The target is an S1 RNA-binding domain-containing protein.

Target sequence: MRQELPGQVTELIPFGVFVQVADGIEGLVHLRELAWTPVETPSDVVEVGDKITVVVTEIDRERRRLALSRRQGSSAGV

Starting minibinder: SFLEYIRRLAQEDPAKIIKDFVRVVPYGGGGESEEKKEVFRILAKVIKRLPEKFRNSPNVRRFRELRKKYVGPEDQ

Here is the predicted structure of the unmutated complex.
Amino acid sequence: MRQELPGQVTELIPFGVFVQVADGIEGLVHLRELAWTPVETPSDVVEVGDKITVVVTEIDRERRRLALSRRQGSSAGV
Amino acid sequence: SFLEYIRRLAQEDPAKIIKDFVRVVPYGGGGESEEKKEVFRILAKVIKRLPEKFRNSPNVRRFRELRKKYVGPEDQ
Repeated sequence: MRQELPGQVTELIPFGVFVQVADGIEGLVHLRELAWTPVETPSDVVEVGDKITVVVTEIDRERRRLALSRRQGSSAGV
Repeated sequence: SFLEYIRRLAQEDPAKIIKDFVRVVPYGGGGESEEKKEVFRILAKVIKRLPEKFRNSPNVRRFRELRKKYVGPEDQ
């Protein structure tokens, strides 16, 4: 079962979107993980402050960083 | 395409794209993504063309460290 988390968009950059999922915990939604359709510009699908549901796709415990997916979470609805 | 988009941004503001890239590499996990390796290759070429003042900036030094860590010598 994939882990779905509520998160809030904190920043948009060319490579994707930073999302805070807990106090002090931030992950990246890579551009390819924003939607099932191609996204060239993150601002076309999200904006800073948006509350979105994400799925954790990878955990780097050494660096305390998360890889997140918006497209995998949006199909499950939360 | 994503790689073409990155090449275009590297032409427009190479210092910024390198800064943004070194920031996101830790979020991508281990260095097995072929796409991530290709971005490393693209930006390495861009760095060689930068004015001297940018070629040894803190972000370029961080880029080189990350490249060594996530991309083997044979893939550089």

Every structure and outcome here is a computed prediction, not a laboratory measurement.

What is V24A+E32P predicted to do to the binding of the starting design?

Result: It enhances predicted binding. In binder helix 2, Val24 rests against the target's Ile13, Phe15 and Leu28, which the smaller alanine only grazes. The new loop proline meets target Arg32, and binder Val39 reaches target Phe15, while helix 1 gives up some contacts. The binder may be settling differently around a smaller side chain, though neither replacement is tested alone. This mutant becomes the template, the best design so far, on which further replacements are made.

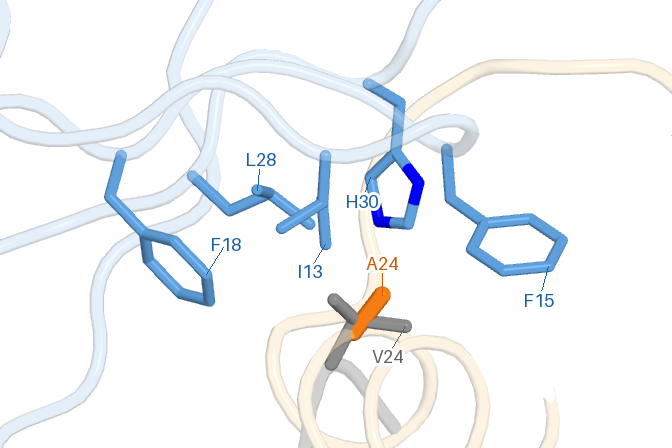
V24A beside target Ile13, Phe15 and Leu28, with the old side chain gray, the new one orange and target residues blue. Here and below, any dashes link polar atoms that lie close in one sampled model; some don't hold up in repeat predictions, and the text doesn't count them.

Assume P26Q+Y27I is introduced. Is binding predicted to drop?

Result: No, it is predicted to stay about level. At the end of binder helix 2, Gln26 only brushes target Arg65, where proline sat snugly. In the adjoining loop, Ile27 keeps tyrosine's contacts with target Phe18 and Gly27, loses Glu26, Leu28 and Arg65, and adds a backbone hydrogen bond to Leu66. Gains and losses may cancel, and the template stays.

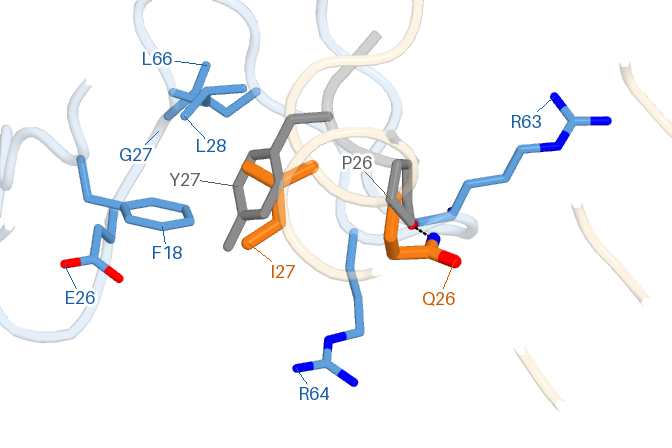
P26Q+Y27I with target Phe18, Glu26, Gly27, Leu28 and Leu66.

Is Y5R+G31M an upgrade over the template?

Result: Yes, it is a predicted upgrade. In binder helix 1, Arg5 skims the target's Pro14, Glu40 and Thr41, just as tyrosine did. Loop position 31 trades a faint contact with target Arg32 for one with Phe15. A positive charge may suit the neighborhood of Glu40, but such light contacts explain little. Both replacements are carried forward.

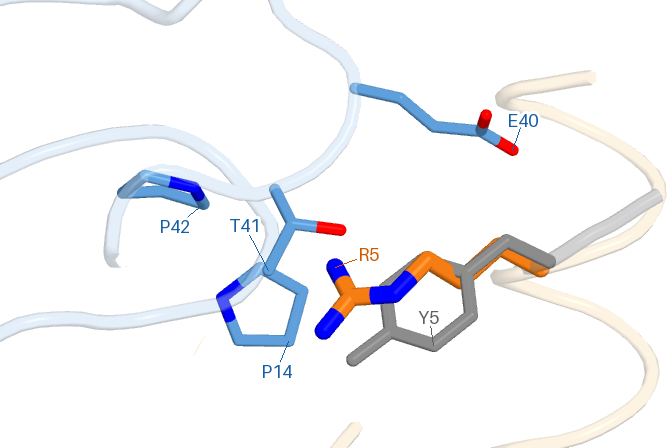
Y5R near target Pro14, Glu40, Thr41 and Pro42.

Would you expect I6L+R23L to improve on the template?

Result: No, it is a predicted step backward. Leu6 in binder helix 1 leans on target Phe15 as isoleucine did. In helix 2, however, Arg23 forms a salt bridge with target Glu11 and lies against Phe18, whereas uncharged leucine loses the bridge and hardly reaches the ring. That seems the likelier cause, and neither replacement is kept.

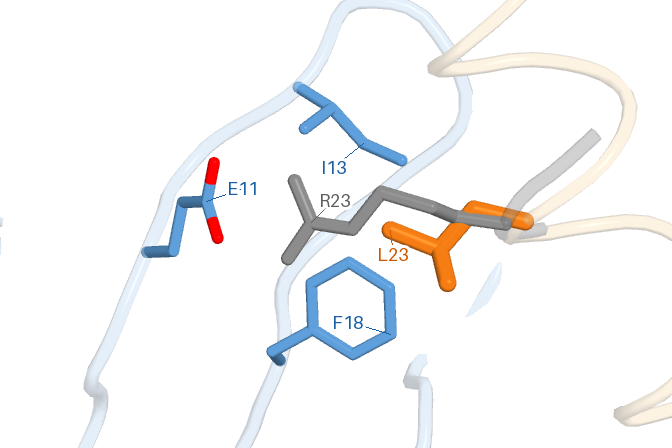
R23L with target Glu11, Ile13 and Phe18.

Does A44S+F54L leave binding intact?

Result: Yes, predicted binding is essentially untouched. Binder position 44 lies in helix 3 and position 54 in a loop. Neither has a lasting contact with the target before or after, which probably explains the tolerance. The template is unchanged.

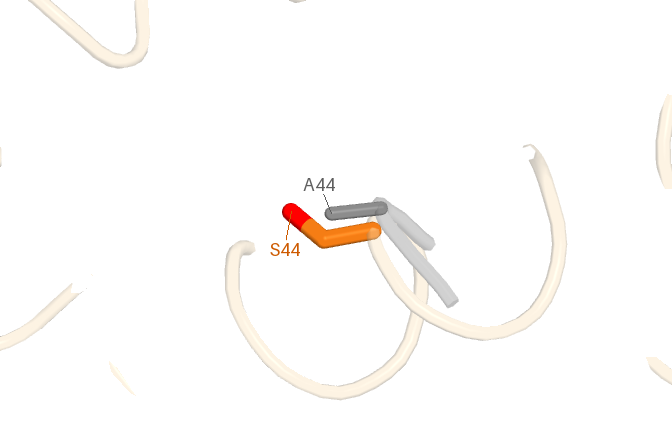
A44S, with no target residue close enough to be drawn.

Is F2Y+R23L a neutral change as far as binding goes?

Result: No, it is predicted to be detrimental, and the binder sits differently. In helix 1, Phe2 contacts target Phe15 and Leu31, while Tyr2 lands on Ile13 and Pro14. Binder Leu23 again lacks the salt bridge to target Glu11 and now grazes His30 and Arg32. Losing that anchor may let the binder shift, though tyrosine's added hydroxyl could contribute. We keep the template.

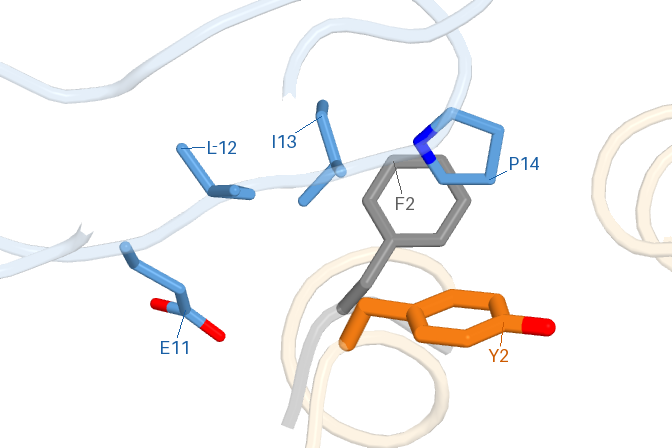
F2Y near target Glu11, Leu12, Ile13 and Pro14, with the old binder laid onto the new pose.

Can you say what A24T+K69E does to binding?

Result: It impairs predicted binding. In binder helix 4, Glu69 turns a like-charge encounter with target Arg63 into a salt bridge, which looks favorable. In helix 2, Thr24 keeps alanine's contact with target Phe15 and adds Leu28. The contacts therefore do not explain the loss. Threonine is branched like the earlier valine and also polar, so perhaps this hydrophobic spot prefers something smaller. The mutant is set aside.

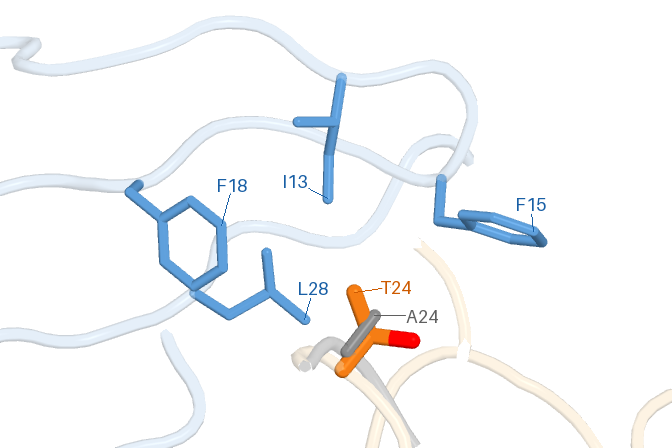
A24T with target Ile13, Phe15, Phe18 and Leu28.

Suppose we introduce S1Y+I17Y. Is binding predicted to drop?

Result: Yes, it is predicted to drop sharply. The binder's first residue lightly touches target Glu40 either way, and binder Arg5 gains a contact there. In helix 2, Tyr17 meets target Pro14 and Phe15 as isoleucine did. A bulky ring may fit poorly against that target loop, but the contacts show no clear cause, and either tyrosine could be responsible. The template stands.

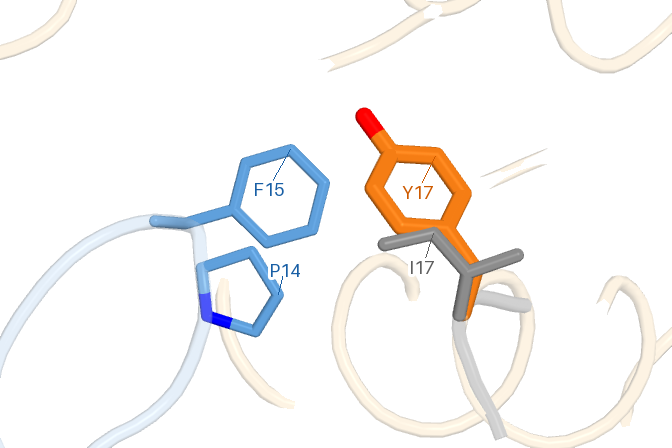
I17Y beside target Pro14 and Phe15.

Is S1G+R23E an upgrade for binding?

Result: No, it is a predicted downgrade, with the binder in another orientation. Glu23 puts a negative charge where the binder's arginine paired with target Glu11. Both that bridge and the contact with target Phe18 disappear, leaving a glancing touch on His30. Binder position 1 merely swaps a faint contact with target Glu40 for one with Glu11, so the charge reversal is the stronger suspect. Neither replacement is kept.

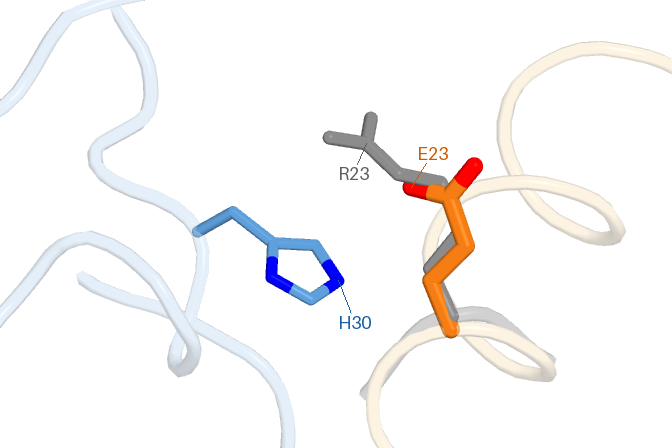
R23E near target His30, with the old binder laid onto the new pose.

Could you tell me whether P26Q+G29K is predicted to improve on the template?

Result: Yes, it is a predicted improvement. Binder Gln26 keeps proline's contact with target Arg65 and adds a hydrogen bond, something its amide is well suited to. In the binder loop, the backbone hydrogen bond from position 29 moves from target His30 to Glu58, and the backbone of binder Tyr27 takes up His30. Binder Lys69 also no longer sits near the like charge of target Arg63.

P26Q brought no net gain alongside Y27I, so it may need the neighboring tyrosine, or G29K may supply the benefit. Both replacements enter the template.

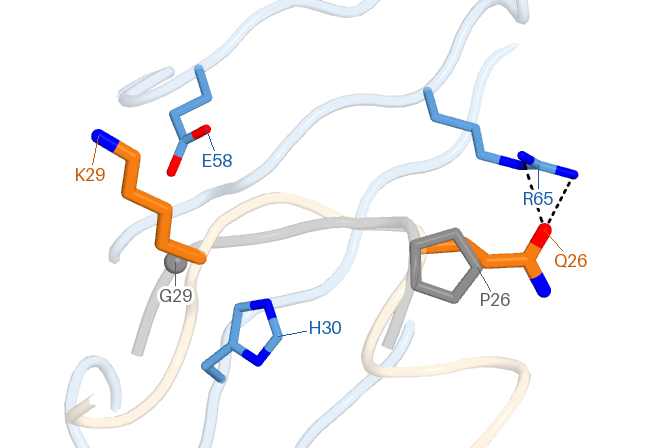
P26Q+G29K with target His30, Glu58 and Arg65.

Does R5K+D20V leave binding intact?

Result: No, it impairs modelled binding. Binder Arg5 rests on target Thr41, while Lys5 hydrogen bonds to that residue and to the Glu40 backbone. In binder helix 2, Val20 removes aspartate's negative charge near target Glu11 and keeps Ile13 and Phe15, but loses Pro14. Binder Arg23 gains a salt bridge to target Glu26. Much of this looks helpful, so the lost proline contact is only a tentative explanation. The template stays.

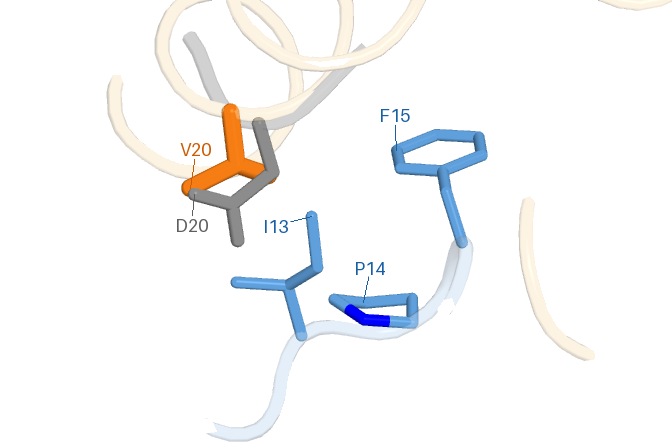
D20V beside target Ile13, Pro14 and Phe15.

Is R8E+F21E a neutral change?

Result: No, it is predicted to be severely detrimental. The mutant cannot be placed reliably on the target, so its contacts are unknown. In the template, Arg8 in helix 1 has no consistent partner on the target, whereas Phe21 in helix 2 lies against target Phe15. Putting a charge against that nonpolar ring is probably costly, although reversing the charge at binder position 8 may also matter. Both replacements are dropped.

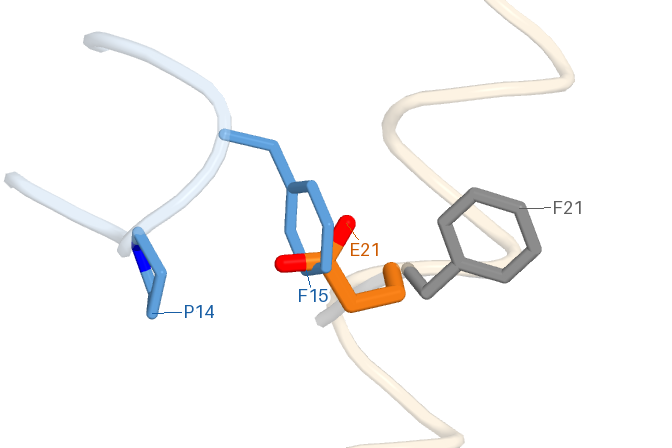
F21E near target Pro14 and Phe15, with the mutant laid onto the earlier design's pose.

What does S1Y+G28N do to binding?

Result: It greatly impairs predicted binding. Binder Tyr1, like serine, only skims target Glu40. In the binder loop, Gly28 lightly touches target His30, Glu58 and Ala67, while asparagine hydrogen bonds to Glu58 and presses against Ala67. Meanwhile, the backbone bonds from binder Tyr27 to target His30 and from binder Lys29 to target Glu58 vanish. The loop may need glycine's flexibility to make them. Yet S1Y has now appeared in two large losses, so the blame cannot be assigned. We keep the template.

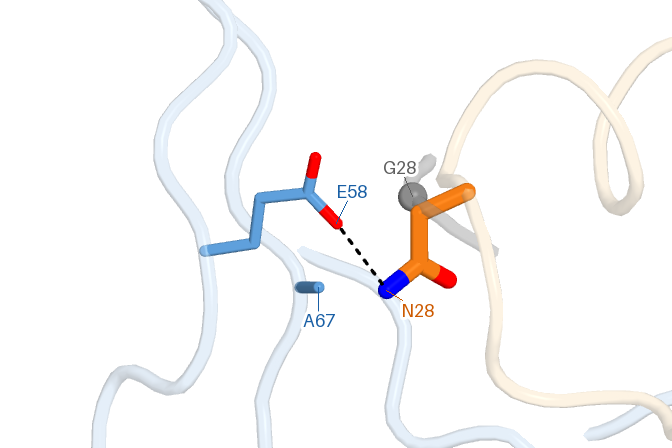
G28N with target Glu58 and Ala67.

Assume F2L+Y27H is introduced. Is binding expected to fall?

Result: Yes, it is predicted to fall. Binder Leu2 retains target Leu31 but loses the contact phenylalanine made with Phe15. Binder His27 preserves most of tyrosine's contacts, but not the packing and hydrogen bond with target Glu26. Binder Gln26 also loses its hydrogen bond to target Arg65. Both new side chains may simply be too short, and neither is carried forward.

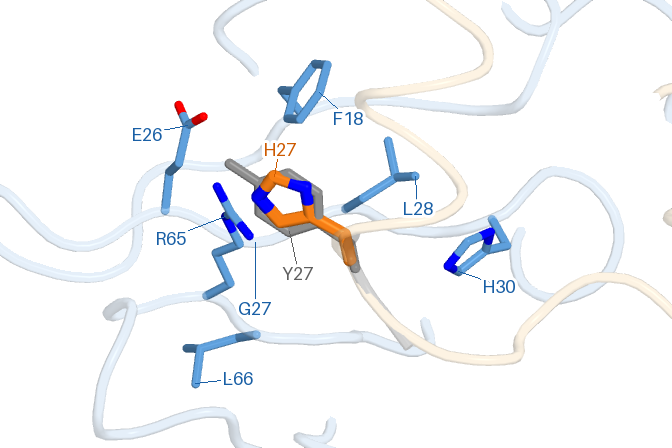
Y27H among target Phe18, Glu26, Gly27, Leu28, His30 and Arg65.

Is F21L+G28A an upgrade over the template?

Result: No, it is a large predicted downgrade, with no dependable bound arrangement to inspect. Leucine keeps binder position 21 hydrophobic but removes the ring that met target Phe15. Alanine adds a methyl group and restricts the backbone where binder Gly28 passed close to target Glu58 and Ala67. Either could be harmful, in keeping with the earlier mutants at these positions. The template is retained.

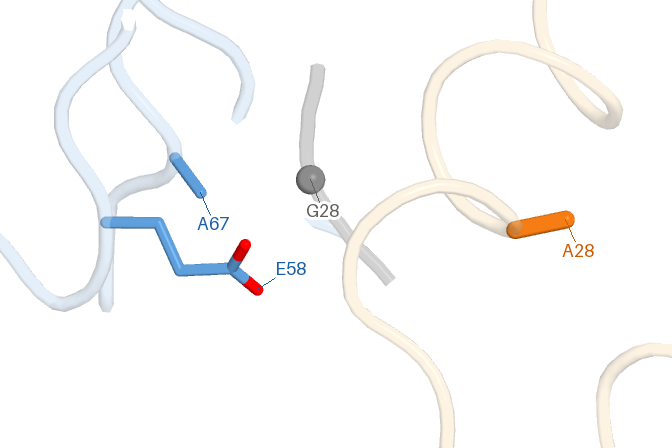
G28A near target Glu58 and Ala67, with the mutant laid onto the earlier design's pose.

Would you say D20V+R23M is an improvement on the template?

Result: No, it is predicted to be a long step backward, and the binder's placement becomes uncertain. In the template's helix 2, Asp20 lies against target Ile13, Pro14 and Phe15, while Arg23 pairs with target Glu11 and contacts Phe18. Methionine offers a long side chain but no charge for that bridge, and valine may compound the loss. Making this face more hydrophobic seems not to compensate, and the mutant is set aside.

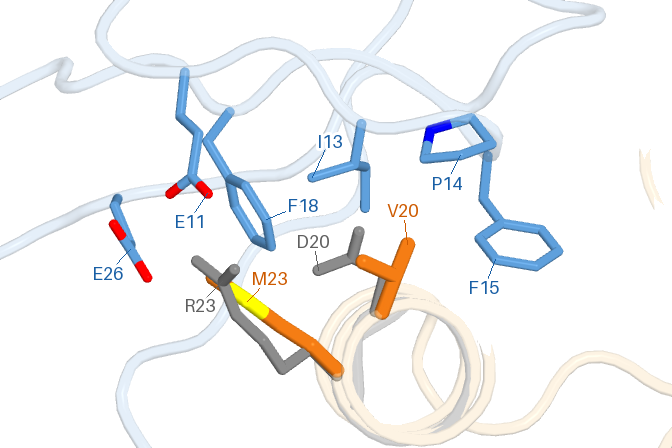
D20V+R23M near target Glu11, Ile13, Pro14, Phe15 and Phe18, with the mutant laid onto the earlier design's pose.

The best design overall carries Y5R+V24A+P26Q+G29K+G31M+E32P. Its predicted binding is far better than that of the start, and its interface is modelled with confidence.

Final sequence: SFLERIRRLAQEDPAKIIKDFVRAVQYGKGMPSEEKKEVFRILAKVIKRLPEKFRNSPNVRRFRELRKKYVGPEDQ

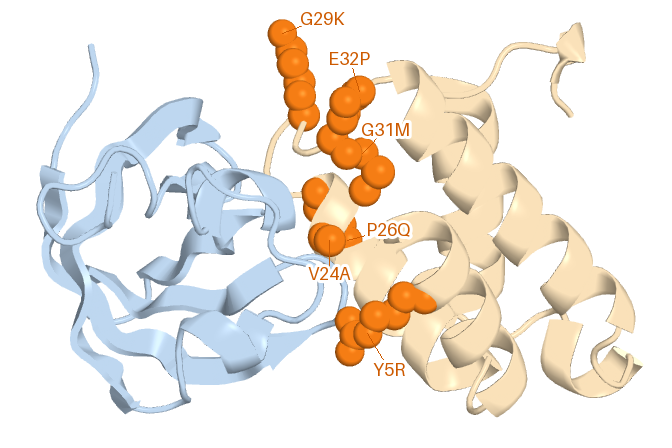
The whole final complex, with the target pale blue, the binder pale orange and side chains that differ from the start as orange spheres.

What, then, does this target want from a binder? The predictions favor a largely hydrophobic cradle around its Pro14 and Phe15, built from binder Phe2, Ile6, Leu9, Ile17, Phe21, Ala24 and Val39, with Asp20 alongside. Phenylalanine appears to suit positions 2 and 21, and a small side chain position 24.

Around that cradle, they favor matched polar partners: binder Arg23 with target Glu11, binder Glu35 with target Arg32, and binder Gln26 with target Arg65. In the binder loop, they favor Tyr27 reaching target Phe18 and Glu26, and glycine at position 28, between the residues whose backbones bond to target His30 and Glu58.

Because the replacements come in pairs, each single preference remains an inference. With that caution, the predictions argue against removing the binder's Arg23 or Phe21, placing valine at position 20, enlarging Gly28, or introducing tyrosines at positions 1 and 17.